Scientist: A tryptophan sits in a loop of our target, a DUF3846 domain-containing protein from Microbacterium, and the starting nanobody gathers several side chains around it.

The target sequence is: MPWGIYVPADEAAPLEFRLFGQYTDYQEAVGGSFQPVELKTFGADIYVNEEGKVNELPLNRRATLMLWVIERAWRNEDTLVGDAVIIGSPNDEGDTQDVPGELVTLLMKTEIYKYDVETIEKEGKWYGNQRTFDNYFEACNAALGLLDRWALASDVRVIAR

The starting nanobody is: QVQLQESGGGLVQAGGSLRLSCAASGSISGLGLVTWYRQAPGKQREWVATMLDDGEIFYASSVEGRFTLSRDNAKNTVYLQMNSLKPEDTAVYYCNLHLNGEYYWGQGTQVTVSS

The predicted pose of the binder on its target:
């Protein structure tokens, strides 16, 4: 019975670490049938309502910013709407796993964040500076804004300071 | 039309210091994003440091702690203060300005650090 992170679309509501004891717990969290969006870097999925855009559910800005930082293929291509659940990707037997501990630490147990940038001239090297943030999602927003302003910047990441 | 002029290069012993200048002139209403590059003979051009239009700065790891970017907006000039110079810092240093969607380059200034 996996533990996951609930990410409400309402930004005033905090993230919640929850036990998803039954399949219907996911459906109740997202407000209907759900589909996975993969966070390949972390071995995790984001569950969102599969009819969320048809039903005009509100933008989930936090989930969208996180997706765009983590999975560059999604940047500026699509958004996530409605309440979301971060969960571990299924194992070889198809069983959903606990949300990776790395994500729990990053999203729920970290007080200070920074971003790093990769440049088109030196793959595999991350460059940072002294700028810090006390909110993961504001760090994501700033990092994505850097990609818009700096042509040499090819990728970003948000990490714990 | 914008022109860039680098200056301040020269010969210096290891451990020494130099200050490079990149002065912009012509039809310019301010500095945009300014980048220093360097190129040693037979090597690829290497990014050194960038100052973004909001003043945020990034340094390459090989120079962080030794090099400092600054600017004088009244003179449309960016400075690269290079301290604790090493022989591997020997290169032609180029200034690049990104302003209003256009890129401008200087001709470069030679820095030679003797051991």
């Amino acid at each position: 019975m996996p533990w996951g992170i609930y990410v409400p679309a309402d930004e005033a509501a905090p993230l919640e670490f929850r036990l998803f004891g039954q399949y219907t717990d996911y459906q109740e969290a997202v407000g209907g049938s759900f589909q996975p969006v993969e966070l390949k870097t972390f071995g995790a999925d984001i569950y969102v309502n599969e009819e969320g855009k048809v039903n005009e559910l509100p933008l989930n800005r936090r989930a969208t910013l996180m997706l765009w930082v983590i999975e560059r293929a999604w940047r500026n291509e699509d958004t996530l709407v409605g309440d979301a659940v971060i969960i571990g990707s299924p194992n070889d037997e198809g069983d959903t796993q606990d949300v990776p501990g790395e994500l729990v630490t990053l999203l729920m147990k970290t007080e200070i964040y920074k971003y790093d940038v990769e440049t088109i001239e030196k793959e595999g090297k991350w460059y940072g500076n002294q700028r810090t943030f006390d909110n993961y999602f504001e760090a994501c927003n700033a990092a994505l804004g850097l990609l818009d302003r700096w042509a040499l910047a090819s990728d970003v990441r948000v990490i714990a300071r | 039309q914008v022109q860039l002029q680098e200056s301040g290069g020269g010969l210096v012993q290891a451990g020494g210091s130099l200050r490079l200048s990149c002065a912009a002139s012509g039809s310019i209403s301010g500095l945009g994003l300014v980048t220093w590059y360097r190129q040693a003979p037979g090597k690829q051009r290497e990014w050194v440091a960038t100052m973004l239009d909001d003043g945020e700065i990034f340094y390459a790891s090989s120079v962080e702690g030794r090099f400092t970017l600054s600017r004088d907006n009244a003179k449309n000039t960016v400075y690269l203060q290079m301290n604790s110079l090493k022989p591997e810092d020997t290169a032609v240093y180029y200034c690049n300005l990104h302003l209003n969607g256009e890129y401008y380059w200087g001709q470069g200034t030679q820095v030679t650090v003797s051991s």

Colleague: That is the target's Trp150, next to Arg149. Every structure and outcome we discuss is predicted by a model, and none is measured. Numbering is sequential along each chain, with no antibody scheme. All mutations are in the binder, and residues we mention from 115 upward are the target's.

Scientist: With the starting design as the reference, what about isoleucine in place of Tyr59 and lysine in place of His98?

Colleague: Tyr59 in CDR2 grazes Tyr127, and His98 in CDR3 has no steady partner. The modelled interface improves, making this variant the reference. Lys98 hydrogen-bonds to the backbone of Arg149, Ile59 still grazes Tyr127, and framework Trp47 gains packing against Thr119. Lysine's reach plausibly helps, though the mutations cannot be credited separately.

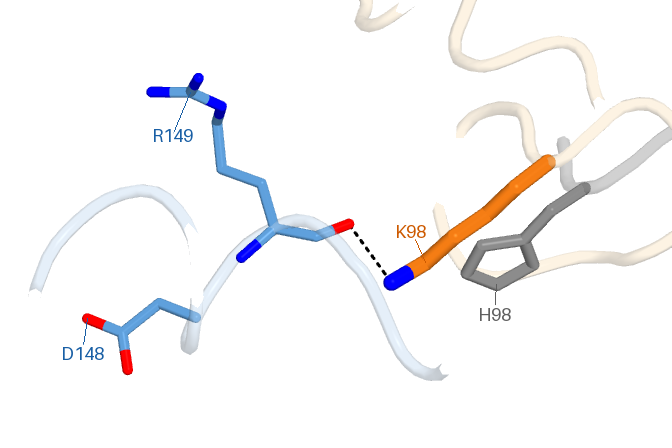
Lysine (orange, new) in place of His98 (gray, old), with target Asp148 and Arg149 in blue. Each close-up shows one of several predicted models, with close polar atoms joined by dashes; some don't hold up in repeat predictions, and the text doesn't count them.

Scientist: And aspartate in place of Phe58, with glutamate in place of Lys98?

Colleague: Phe58 in CDR2 nestles among Tyr115, Val117, Tyr127, Gly128, Asn129, Leu146 and Trp150, while Lys98 holds the Arg149 backbone. This variant comes out far behind in the prediction, with no reliable pose. Burying charge in a largely nonpolar pocket is probably costly, and glutamate cannot donate lysine's hydrogen bond.

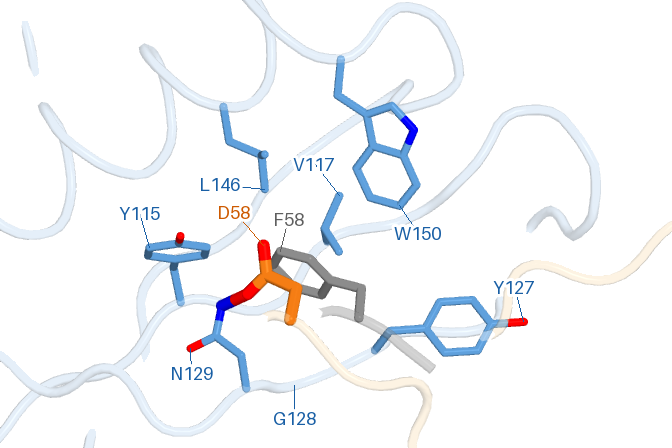
Aspartate in place of Phe58, with target residues including Val117, Tyr127, Leu146 and Trp150.

Scientist: What about proline in place of Glu56 and lysine in place of Ile59?

Colleague: Glu56 in CDR2 hydrogen-bonds to Tyr115 and Asn129 and forms salt bridges with Arg131 and Arg149. Ile59 brushes Tyr127. The modelled interface deteriorates sharply, leaving the pose uncertain. Removing an acid while adding a base may suit this positively charged site poorly, but neither mutation is isolated.

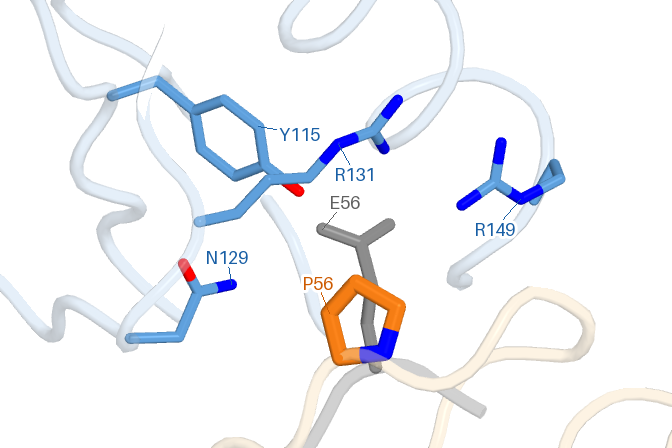
Proline in place of Glu56, with target Tyr115, Asn129, Arg131 and Arg149.

Scientist: Take valine in place of Leu33, isoleucine in place of Thr35 and glycine in place of Asp54.

Colleague: In CDR1, Leu33 rests against Trp150, and Thr35 skims Trp150 and Leu152. Asp54 in CDR2 pairs with Arg149. The prediction puts this far behind, without a dependable pose. Losing a salt bridge and shortening a nonpolar side chain could both contribute.

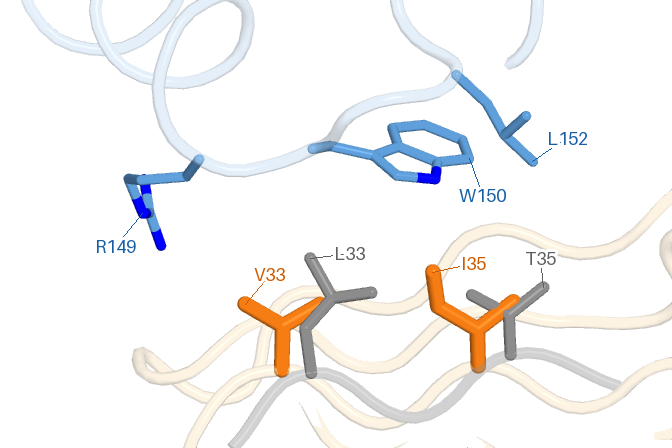
Valine in place of Leu33 and isoleucine in place of Thr35, with target Arg149, Trp150 and Leu152.

Scientist: How about isoleucine in place of Leu33, proline in place of Glu56 and arginine in place of Glu102?

Colleague: Leu33 meets Trp150, Glu56 has its polar network, and Glu102 in CDR3 has no lasting contact. This variant comes out ahead in the prediction and becomes the reference. Ile33 lies against Arg149, Pro56 against Asn129, and Asp54 gains a salt bridge to Arg131, perhaps compensating for the lost glutamate. Arg102 finds no steady partner. Proline is therefore acceptable in this company, though the contacts leave the gain partly unexplained.

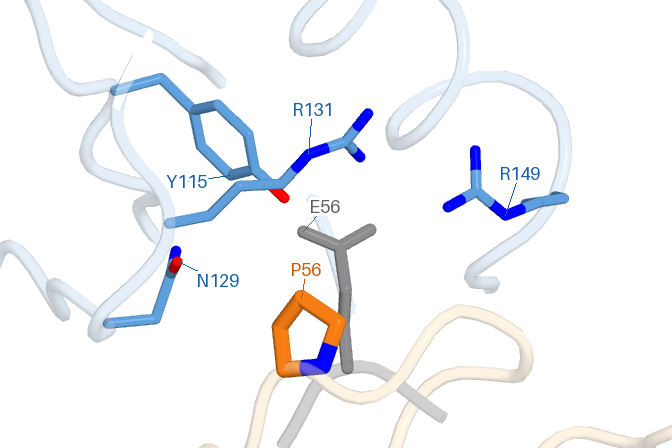
Proline in place of Glu56, beside target Tyr115, Asn129, Arg131 and Arg149.

Scientist: And leucine in place of Thr50, isoleucine in place of Leu52 and histidine in place of Tyr103?

Colleague: Thr50 and Leu52 in CDR2 both press against Trp150, with Leu52 also reaching Leu146. Tyr103 in CDR3 grazes Ala151. The modelled interface deteriorates greatly, and no clear pose emerges. Added bulk or altered branching may crowd the tryptophan.

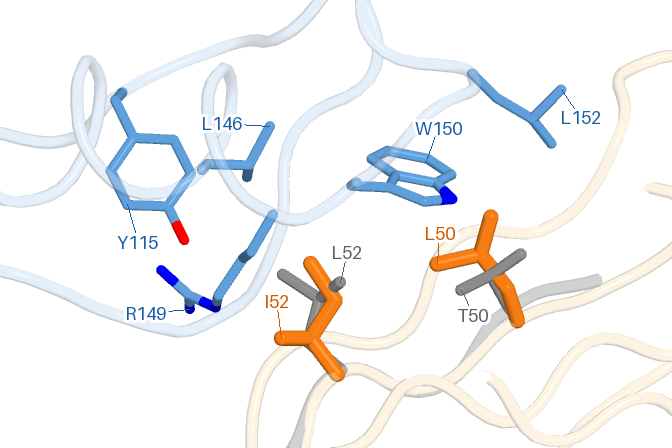
Isoleucine in place of Leu52 and leucine in place of Thr50, laid onto the reference pose near target Leu146 and Trp150.

Scientist: What of asparagine in place of Leu52, arginine in place of Asp53 and tyrosine in place of Phe58?

Colleague: Leu52 and Phe58 share Leu146 and Trp150, and Asp53 in CDR2 pairs with Arg149. This falls far behind in the prediction and cannot be placed confidently. Arginine likely repels Arg149, while the other mutations bring polar groups to a nonpolar patch.

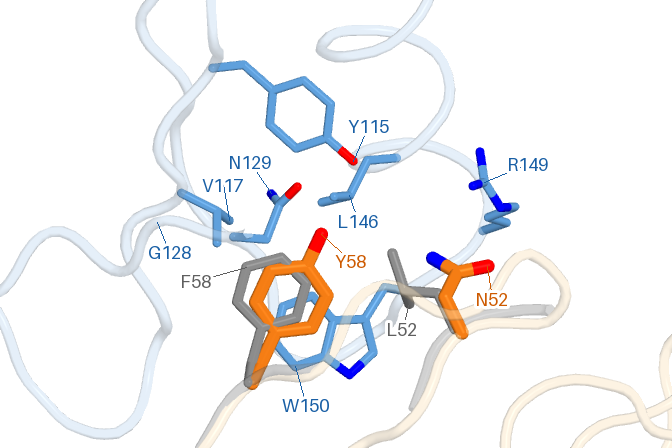
Tyrosine in place of Phe58 and asparagine in place of Leu52, laid onto the reference pose near target Val117, Leu146 and Trp150.

Scientist: Consider glutamate in place of Ile33 and tyrosine in place of Ile59.

Colleague: Ile33 leans on Arg149, and Ile59 brushes Tyr127. The modelled interface deteriorates badly, with no trustworthy pose. An acid near arginine looks attractive, but position 33 may need nonpolar packing instead. Restoring Tyr59 could also matter.

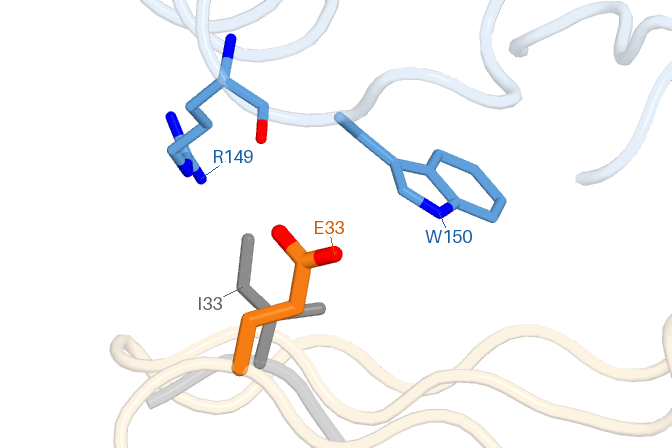
Glutamate in place of Ile33, with target Arg149 and Trp150.

Scientist: What about tryptophan in place of Ile33, arginine in place of Thr50 and phenylalanine in place of Tyr103?

Colleague: Ile33 contacts Arg149, Thr50 contacts Trp150, and Tyr103 just reaches Ala151. The variant lands far behind in the prediction, its placement unresolved. Large side chains at 33 and 50 probably overfill the space beside Arg149 and Trp150.

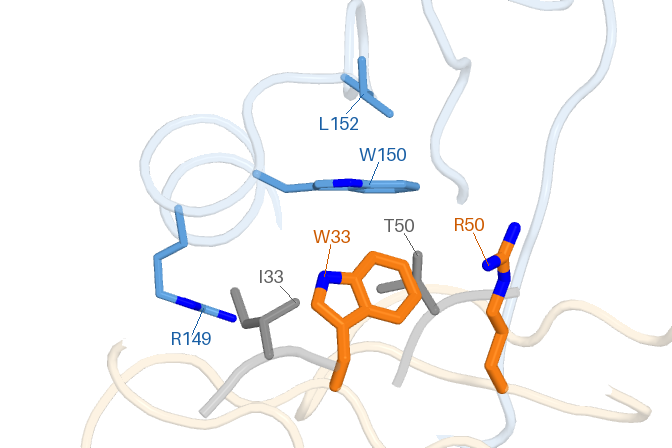
Tryptophan in place of Ile33 and arginine in place of Thr50, with target Arg149, Trp150 and Leu152.

Scientist: And arginine in place of Thr50, methionine in place of Leu52 and phenylalanine in place of Pro56?

Colleague: Thr50 and Leu52 adjoin Trp150, and Pro56 rests on Asn129. The modelled interface deteriorates severely, giving no reliable pose. Arg50 recurs from the previous variant, which makes it a suspect without proving it responsible.

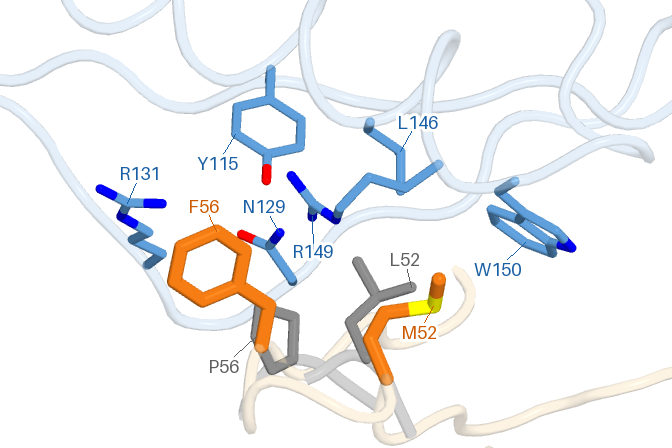
Phenylalanine in place of Pro56 and methionine in place of Leu52, with target Asn129, Arg131, Leu146 and Trp150.

Scientist: Take methionine in place of Leu52, methionine in place of Ile57 and phenylalanine in place of Tyr103.

Colleague: Leu52 touches Leu146 and Trp150, Ile57 in CDR2 skims Gly128 and Asn129, and Tyr103 skims Ala151. The modelled interface improves, and this becomes the reference. Met52 keeps leucine's partners and adds Arg149, Met57 stays marginal, and Phe103 has no steady contact. A flexible, unbranched chain at 52 may fit better, though the three mutations are not separated.

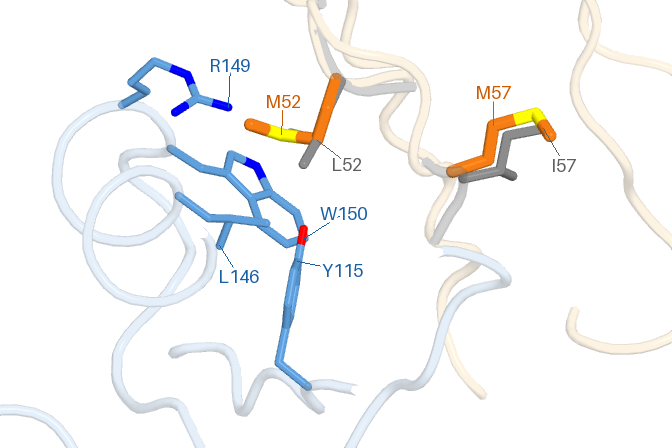
Methionine in place of both Leu52 and Ile57, with target Tyr115, Leu146, Arg149 and Trp150.

Scientist: How about glutamate in place of Asp54, leucine in place of Phe58 and tyrosine in place of Lys98?

Colleague: Asp54 bridges Arg131 and Arg149, Phe58 fills its pocket, and Lys98 bonds to the Arg149 backbone. This comes out far behind in the prediction, lacking a clear pose. Even where charge or hydrophobicity is preserved, length and shape may matter.

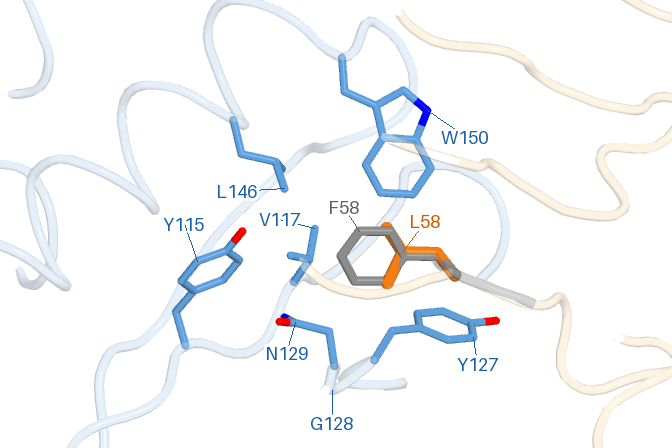
Leucine in place of Phe58, laid onto the reference pose among target Val117, Tyr127, Leu146 and Trp150.

Scientist: What of tryptophan in place of Thr50, leucine in place of Met52 and aspartate in place of Ile59?

Colleague: Thr50 meets Trp150, Met52 spans Leu146, Arg149 and Trp150, and Ile59 grazes Tyr127. The modelled interface deteriorates steeply, and the pose is uncertain. Leu52 serves in earlier references, so bulk at 50 or charge at 59 seems the likelier cause.

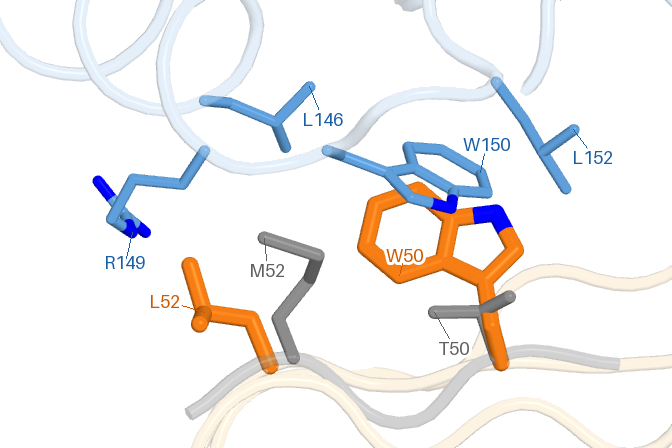
Tryptophan in place of Thr50 and leucine in place of Met52, laid onto the reference pose near target Leu146, Arg149 and Trp150.

Scientist: And tyrosine in place of Ile33, valine in place of Thr50 and leucine in place of Phe58?

Colleague: Ile33 sits against Arg149, Thr50 against Trp150, and Phe58 in the pocket beside it. The prediction leaves this far behind, with no convincing pose. Losing the ring at 58 is a plausible cause, though either other mutation could contribute.

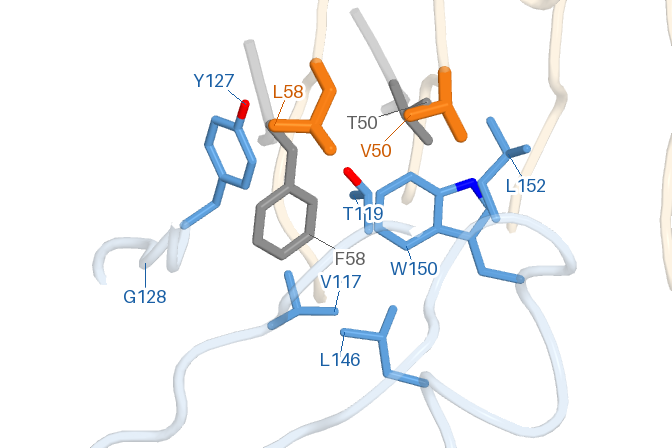
Leucine in place of Phe58 and valine in place of Thr50, with target Val117, Tyr127, Leu146 and Trp150.

Scientist: Consider leucine in place of Pro56, methionine in place of Ile59 and asparagine in place of Lys98.

Colleague: Pro56 contacts Asn129, Ile59 brushes Tyr127, and Lys98 holds the Arg149 backbone. The variant comes out behind in the prediction. Leu56 reaches both Asn129 and Arg131, and Met59 still brushes Tyr127, but Asn98 only grazes Arg149. The lost hydrogen bond may outweigh the extra packing.

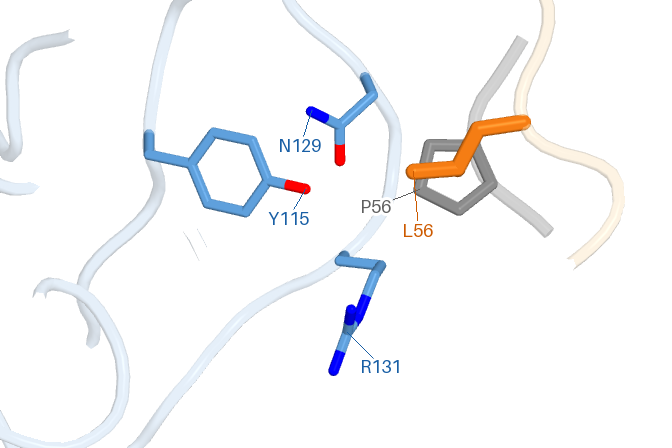
Leucine in place of Pro56, with target Tyr115, Asn129 and Arg131.

Scientist: What about glutamate in place of Pro56, tyrosine in place of Ile59 and leucine in place of Lys98?

Colleague: The old partners are again Asn129, Tyr127 and the Arg149 backbone. The modelled interface deteriorates heavily, without a dependable pose. Glu56 and Tyr59 both occur in the starting design, so suspicion leans toward Leu98, whose side chain cannot hydrogen-bond.

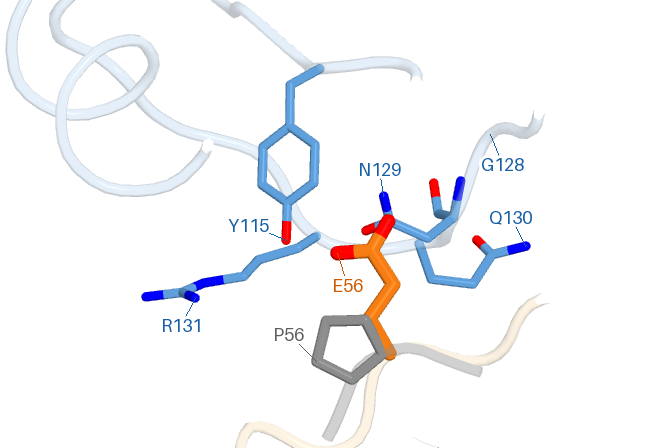
Glutamate in place of Pro56, laid onto the reference pose near target Tyr115, Asn129 and Arg131.

Scientist: Which design is best overall?

Colleague: The one carrying Ile33, Met52, Pro56, Met57, Ile59, Lys98, Arg102 and Phe103. It comes out far ahead of the start in the prediction, with moderate confidence in its interface.

Its sequence is: QVQLQESGGGLVQAGGSLRLSCAASGSISGLGIVTWYRQAPGKQREWVATMMDDGPMFIASSVEGRFTLSRDNAKNTVYLQMNSLKPEDTAVYYCNLKLNGRFYWGQGTQVTVSS

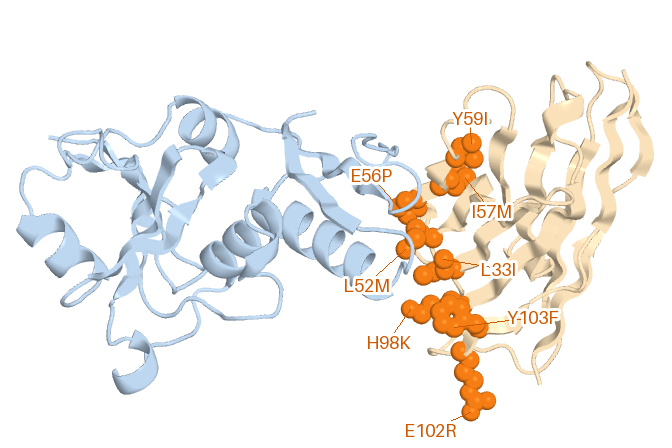
The final complex, with the target pale blue, the binder pale orange and side chains that differ from the start as orange spheres.

Scientist: So what does this target want from a binder?

Colleague: The predictions favor close packing around the target's Trp150: phenylalanine at binder position 58, small threonine at 50, flexible nonpolar methionine at 52, and framework Trp47. Around the target's Arg149, they favor a medium aliphatic residue at 33, aspartates at 53 and 54, and a lysine at 98 to reach its backbone. Asp54 also pairs with Arg131, and framework Glu64 with Lys125. Proline is accommodated at 56, and every improved design has Ile59, although its faint contact does not explain why.

Because mutations always come in groups, these preferences are inferences. The predictions argue against replacing Phe58, enlarging position 50, putting acidic or aromatic residues at 33, giving up the aspartates, or losing the hydrogen bond from 98.